# Fitting a helical minibinder to an aromatic patch on LptE

A phenylalanine on a short helix is the landmark of this site on LptE, an LPS-assembly lipoprotein from an unclassified Acidobacteriota bacterium. It sits between a tyrosine and an aspartate, just past a loop of mostly small and polar residues. Every structure and binding effect described here was inferred by computation, and none was observed experimentally.

Target sequence: MRRRQALVAALGGLAAGCGYALVGKGVTTDPSIKRIGVPLFHNRTGRSDLDATVTQAVIEELQKRGRFTVVKEASGVDAVVEGDIIAYSTVPVNFTDEGGVSQASRYAITLTASVVYRKIGQKQPIWANNAFTLRDEYDMDTQATSYFDREQLSIGRLSQAFARNLVAAMLEAF

Starting binder, 78 residues: DLEPLKKIFDPMMPIFRALQKMHKKIKKKSKGNPELQKIEKELLKILKPMAFAMIPLQQMMQMMQQQQMQQQQRRRRQ

Predicted structure:
Amino acid sequence: MRRRQALVAALGGLAAGCGYALVGKGVTTDPSIKRIGVPLFHNRTGRSDLDATVTQAVIEELQKRGRFTVVKEASGVDAVVEGDIIAYSTVPVNFTDEGGVSQASRYAITLTASVVYRKIGQKQPIWANNAFTLRDEYDMDTQATSYFDREQLSIGRLSQAFARNLVAAMLEAF
Amino acid sequence: DLEPLKKIFDPMMPIFRALQKMHKKIKKKSKGNPELQKIEKELLKILKPMAFAMIPLQQMMQMMQQQQMQQQQRRRRQ
């Protein structure tokens, strides 16, 4: 009798704990959140256009989900996404030797942001990451005059990938 | 210090972009036109040295900014 009662209590406790941890702990979409504010991300980098490019990519990705009204203000909303772009780097990752001169032929670009997703009226965020990072690479042709164009295209791709991965992590993590 | 480098780099970029746009337009129209081909080559004589100066300057600025952010993160953890 006691062994069977102990087994039932243990199973009941595990089931309640599992269901509690997996389903009801705020890792899924909260149906009361209909308006999300995405104010311009703060930009701590030397790239003056990153704030607008990244913020717009996040807004567009949230809008693709179809269940949110997305605005640029932090007021009059149910939840807010606040971002701080803290690092941007471009480093050479491959070189060619042309006529005895070593020149970079491929670059890696990395973007890091601190992001907080918070329901209005709550102190604890729904989701946060203080070093959310994405990386991309781009080739340089034989003429240095295209370098800034290729970097800018890579920033665009990286910003879109950043937004996709961020929004997936924010809304669908469990 | 990033401010002196920004004072050099920031004005160069719009000038480079304007010349780059002119070069692209002339290169498209230069097929079979020796006068435009000559102008296209003269624009490259300006654009190439500008790019060679601007690329390492931008990379230095980015490296300095990244080091500042990493130092700030280390100080906040201490």

Both binder helices initially touched that phenylalanine, F148. Helix 1 also made polar contacts with the target's D149, while helix 2 ran past A144 and Y147 toward T90 and R44. Each variant was made from, and compared with, the best design so far, called the working design.

## Helix 2 against A144 and Y147

The first variant was A51V + M69L. The binder's A51 touched only the target's A144, and M69, farther along helix 2, lay against the target's R44 and I86. Predicted affinity was much higher, and this became the working design.

L69 kept the methionine's partners, while V51 reached Y147 and F148 as well as A144. The binder's L44, L47 and K48 also settled against the target's Q143 and T145, though some contacts elsewhere were lost. Valine plausibly filled space that alanine left empty, but the two changes were not tested separately.

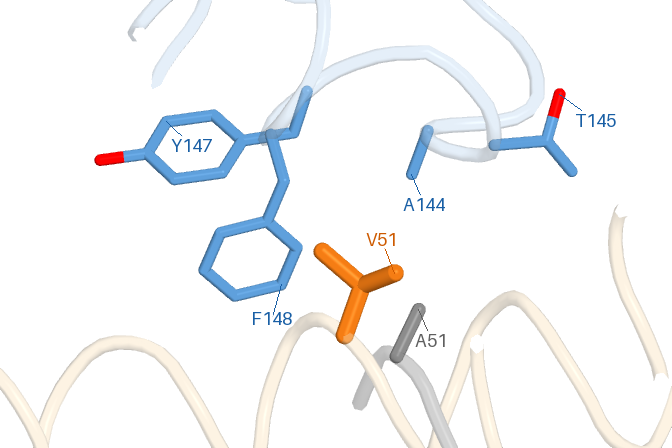
A51V beside target A144, T145, Y147 and F148, with the old side chain gray, the new one orange and target residues blue. Only one of the repeated predictions is pictured each time, with dashes for its possible hydrogen bonds; the text goes by what most predictions agree on, which may be fewer bonds.

I55M changed a helix 2 residue that rested against the target's Y107 and Y147. The calculation strongly disfavored it. Methionine kept Y147 but lost Y107, suggesting that branched isoleucine fitted these rings better than a flexible, unbranched chain.

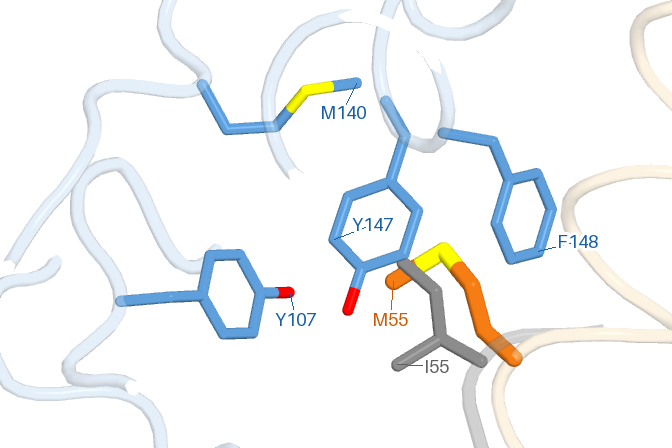
I55M with target Y107, M140, Y147 and F148.

## The polar edge around D149

On helix 1, R17Q replaced an arginine that formed a salt bridge with the target's D149. It was predicted to weaken binding. Glutamine found no steady partner, and the binder's F52 lost touch with the target's Q103. A shorter, neutral side chain probably could not make up for the charge pair.

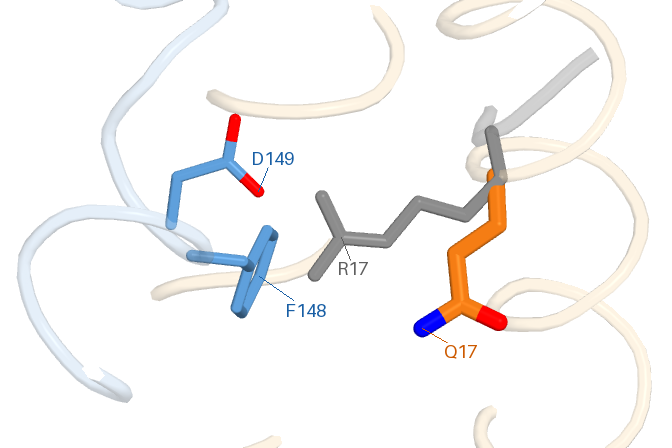
R17Q near target F148 and D149.

Next came Q20Y + Q59W. The binder's Q20 hydrogen-bonded to D149 and the backbone of T145, and Q59 to the backbone of T90. This variant was predicted to bind much more weakly, and it had no reliable placement on the target. Bulky rings may have suited these hydrogen-bonding spots poorly, though either change could have been responsible.

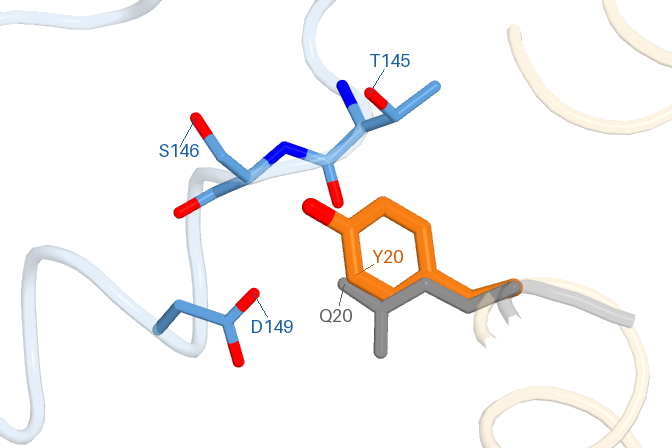
Q20Y, laid onto the working design's pose, with target T145, S146 and D149.

R17Y + Q58E combined a change at the D149 salt bridge with one at a helix 2 glutamine that only grazed the target's R47, F148 and E151. Predicted affinity was lower. Y17 merely brushed F148 and D149, while E58 formed a salt bridge with the target's R47 but sat near the negative E151. Repulsion there, together with the loss of R17, may have outweighed the new pairing.

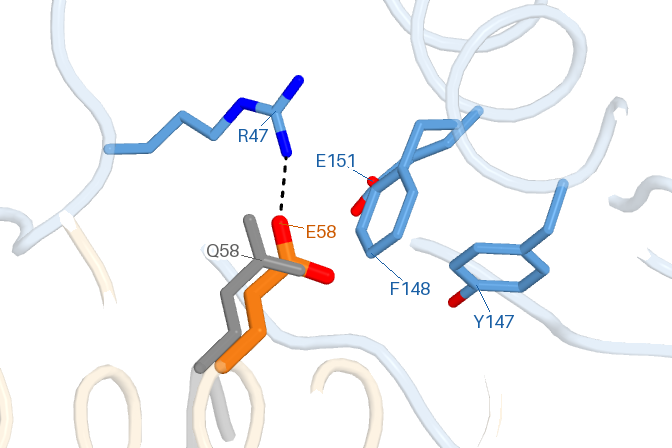
Q58E among target R47, Y147, F148 and E151.

In Q20R + L44S, the changes fell on the glutamine linking T145 and D149 and on a helix 2 leucine lying against the target's Q143. The pair was heavily disfavored by the calculation, and its bound position was uncertain. Arginine might seem a natural partner for D149, but it may have been too long for this spot, and serine offered little of leucine's packing surface.

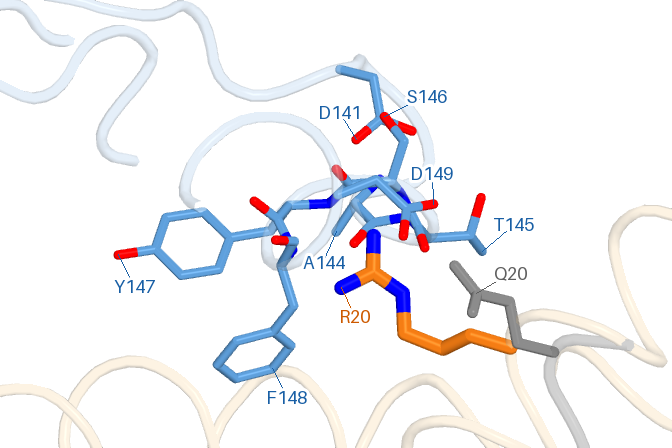
Q20R, superimposed on the working design's pose, near target T145, F148 and D149.

Q20L + V51A changed the same glutamine along with the valine touching the target's A144, Y147 and F148. It was predicted to weaken binding greatly, and no convincing complex emerged. Leucine's side chain cannot hydrogen-bond, and alanine presumably reopened the space valine had filled. Q20 was never changed alone, so its own share in these results remained unclear.

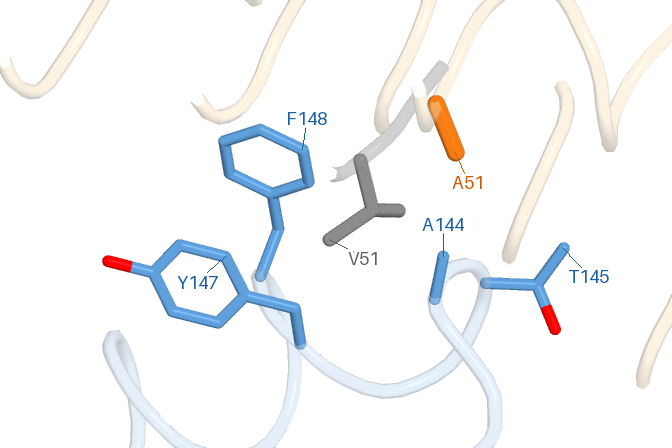
V51A facing target A144, T145, Y147 and F148.

## The loop from M140 to T145

K48E reversed the charge of a helix 2 lysine that lay along the target's Q143. The variant was predicted to bind more weakly. Glutamate only skimmed A144 and T145, and the binder's L44 and F52 lost their contacts with Q143 and Q103, respectively. Lysine's long hydrocarbon stem probably packed better, and a negative charge may have been unwelcome near the target's E98.

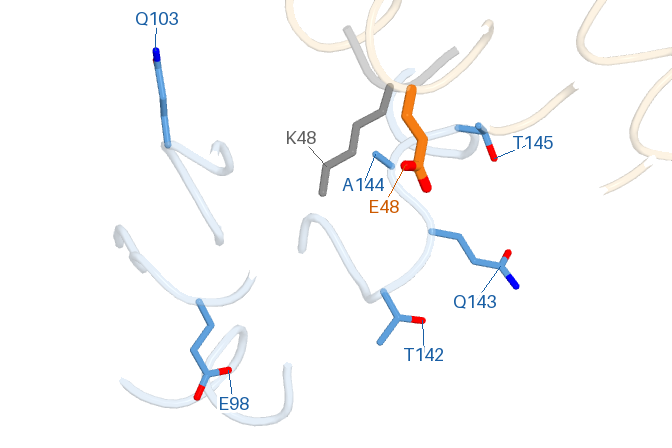
K48E with target E98, Q103, Q143, A144 and T145.

V51Q put an amide where the binder's valine met A144, Y147 and F148. Predicted affinity was far lower, with no trustworthy binding arrangement. A longer, polar side chain was likely a poor match for this snug, nonpolar space.

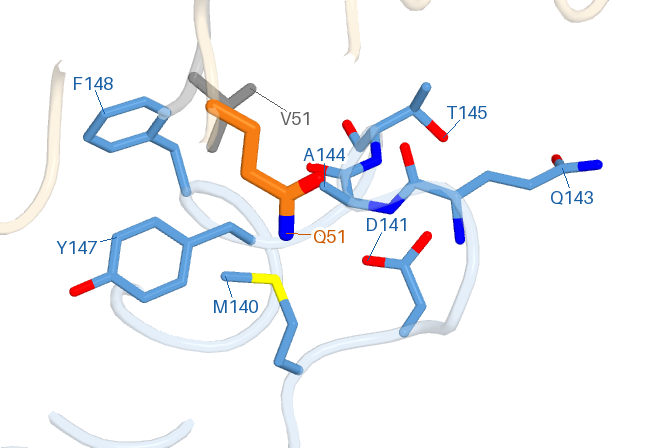
V51Q, laid onto the working design's pose, beside target A144, Y147 and F148.

L44Q + F52L changed two helix 2 residues: the leucine against the target's Q143 and the phenylalanine against Q103, M140 and A144. The calculation disfavored this variant by a wide margin and could not place it with confidence. One change added polarity and the other removed a broad ring, so either may have loosened packing against the loop.

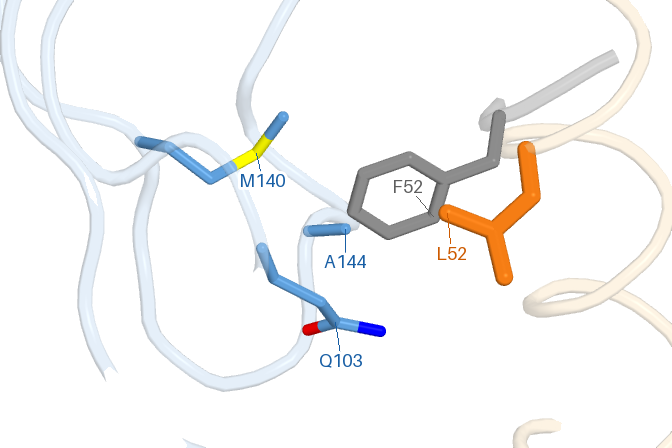
F52L, superimposed on the working design's pose, with target Q103, M140 and A144.

## The aromatic patch and its rim

M54F swapped out the helix 2 methionine resting on the target's F148. It was predicted to weaken binding. The new ring still touched F148, but contacts shifted along the helix. The binder's Q62, Q66 and Q73 gained contacts with the target's R44–G46 loop, while K48 left Q143, Q62 left Y88, and Q65 lost a backbone hydrogen bond. A rigid ring may have nudged the helix where methionine could adapt.

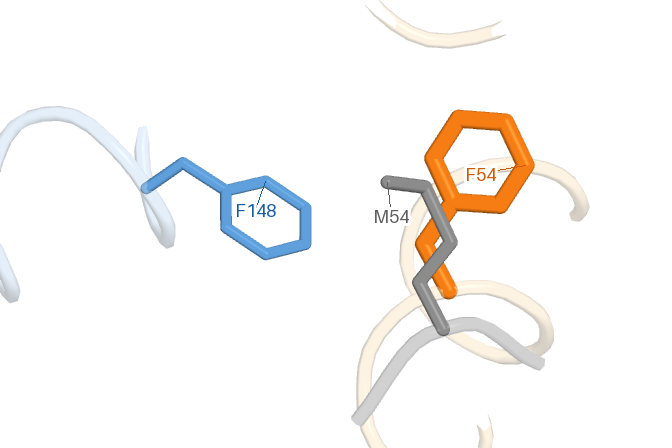
M54F against target F148.

R17Q + I55V altered both the arginine paired with the target's D149 and the isoleucine on Y107 and Y147. Predicted affinity was much lower, and the binder had no dependable pose. R17Q alone had been less damaging, which suggests that valine added to the loss, perhaps by being too short to span the tyrosines.

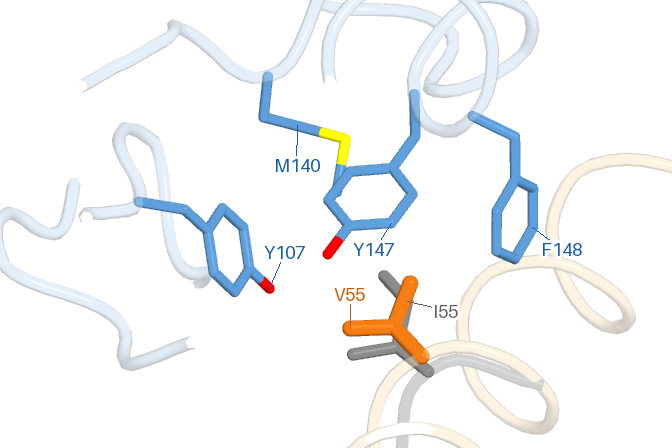
I55V, laid onto the working design's pose, with target Y107, M140, Y147 and F148.

M54K introduced a lysine at the binder's methionine contact with F148. This variant was predicted to bind far more weakly, with no well-defined complex. Lysine is flexible like methionine, but burying its charged tip against the ring was probably costly.

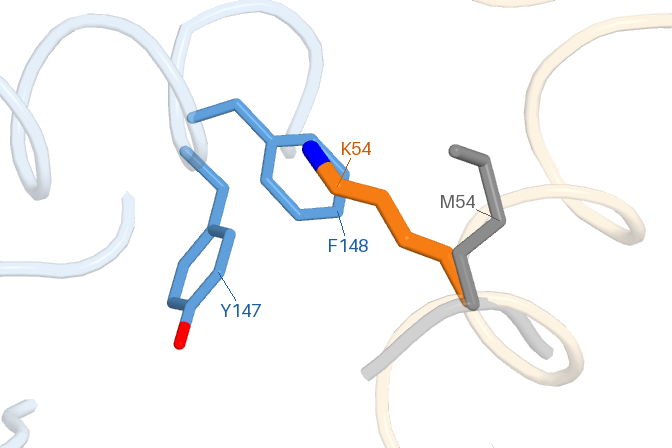
M54K, superimposed on the working design's pose, beside target Y147 and F148.

L47F changed the helix 2 leucine that touched the target's T145. It was favored by the calculation and became the working design.

F47 stayed on T145, and the binder's F16 regained contact with that threonine. K48 added A144 and Q62 moved from Y88 to G46, while F52 left A144 and K24 lost its salt bridge to D149. The larger ring may have helped both helices close around T145, although these mixed shifts do not fully explain the gain.

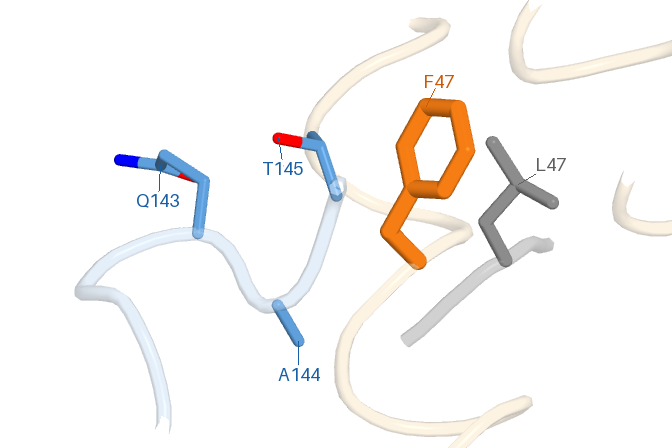
L47F next to target Q143, A144 and T145.

I55K placed a lysine where the binder's isoleucine lay against Y107 and Y147. It was predicted to weaken binding sharply, leaving the bound arrangement unresolved. Like methionine and valine, lysine probably failed to match isoleucine's shape, and it also brought a charge into a nonpolar contact.

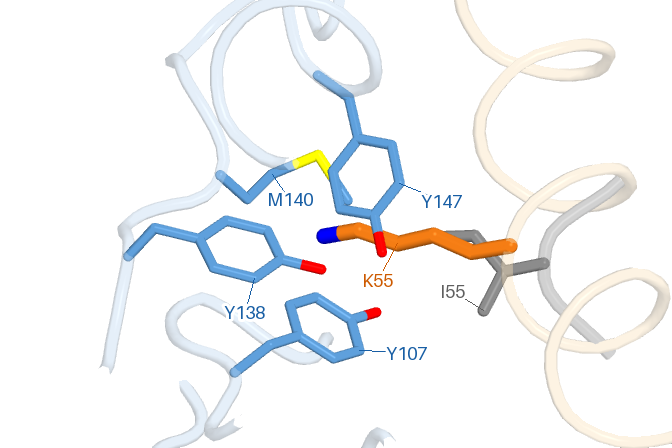
I55K, laid onto the working design's pose, among target Y107, Y138, M140 and Y147.

## What this site wants from a binder

The best design carried L47F + A51V + M69L. Its predicted affinity was much higher than the starting binder's, and its interface was modelled with confidence.

Final sequence: DLEPLKKIFDPMMPIFRALQKMHKKIKKKSKGNPELQKIEKELLKIFKPMVFAMIPLQQMMQMMQQQQLQQQQRRRRQ

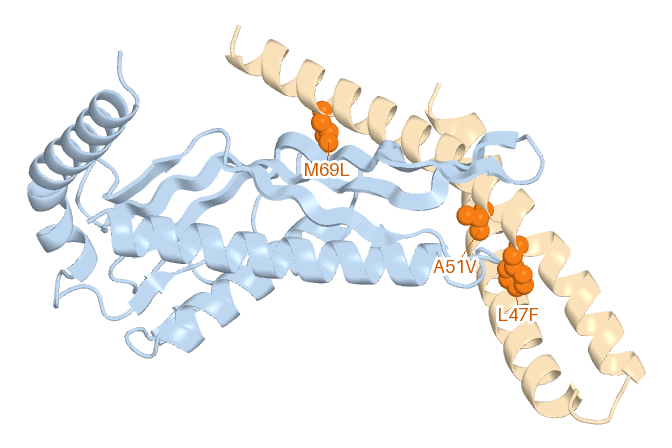
The whole final complex, with the target pale blue, the binder pale orange and side chains that differ from the start as orange spheres.

The predictions favored a closely fitted nonpolar face on helix 2: phenylalanine at 47 on the target's T145, valine at 51 against A144 and Y147, flexible methionine at 54 on F148, and isoleucine at 55 across Y107 and Y147. The binder's M13 and F16 also covered F148 but were never varied.

Around that core, the calculation preferred arginine at 17 for the target's D149 and lysine at 48 along Q143. Evidence from paired changes alone supported keeping the binder's hydrogen-bonding Q20 and Q59, its nonpolar L44, F52 and L69, and a neutral Q58.

The predictions argued against polar or charged side chains at binder positions 51, 54 and 55, an acid at 48, and losing the positive charge at 17. Even nonpolar swaps were disfavored at 54 and 55, so shape appeared to matter alongside hydrophobicity.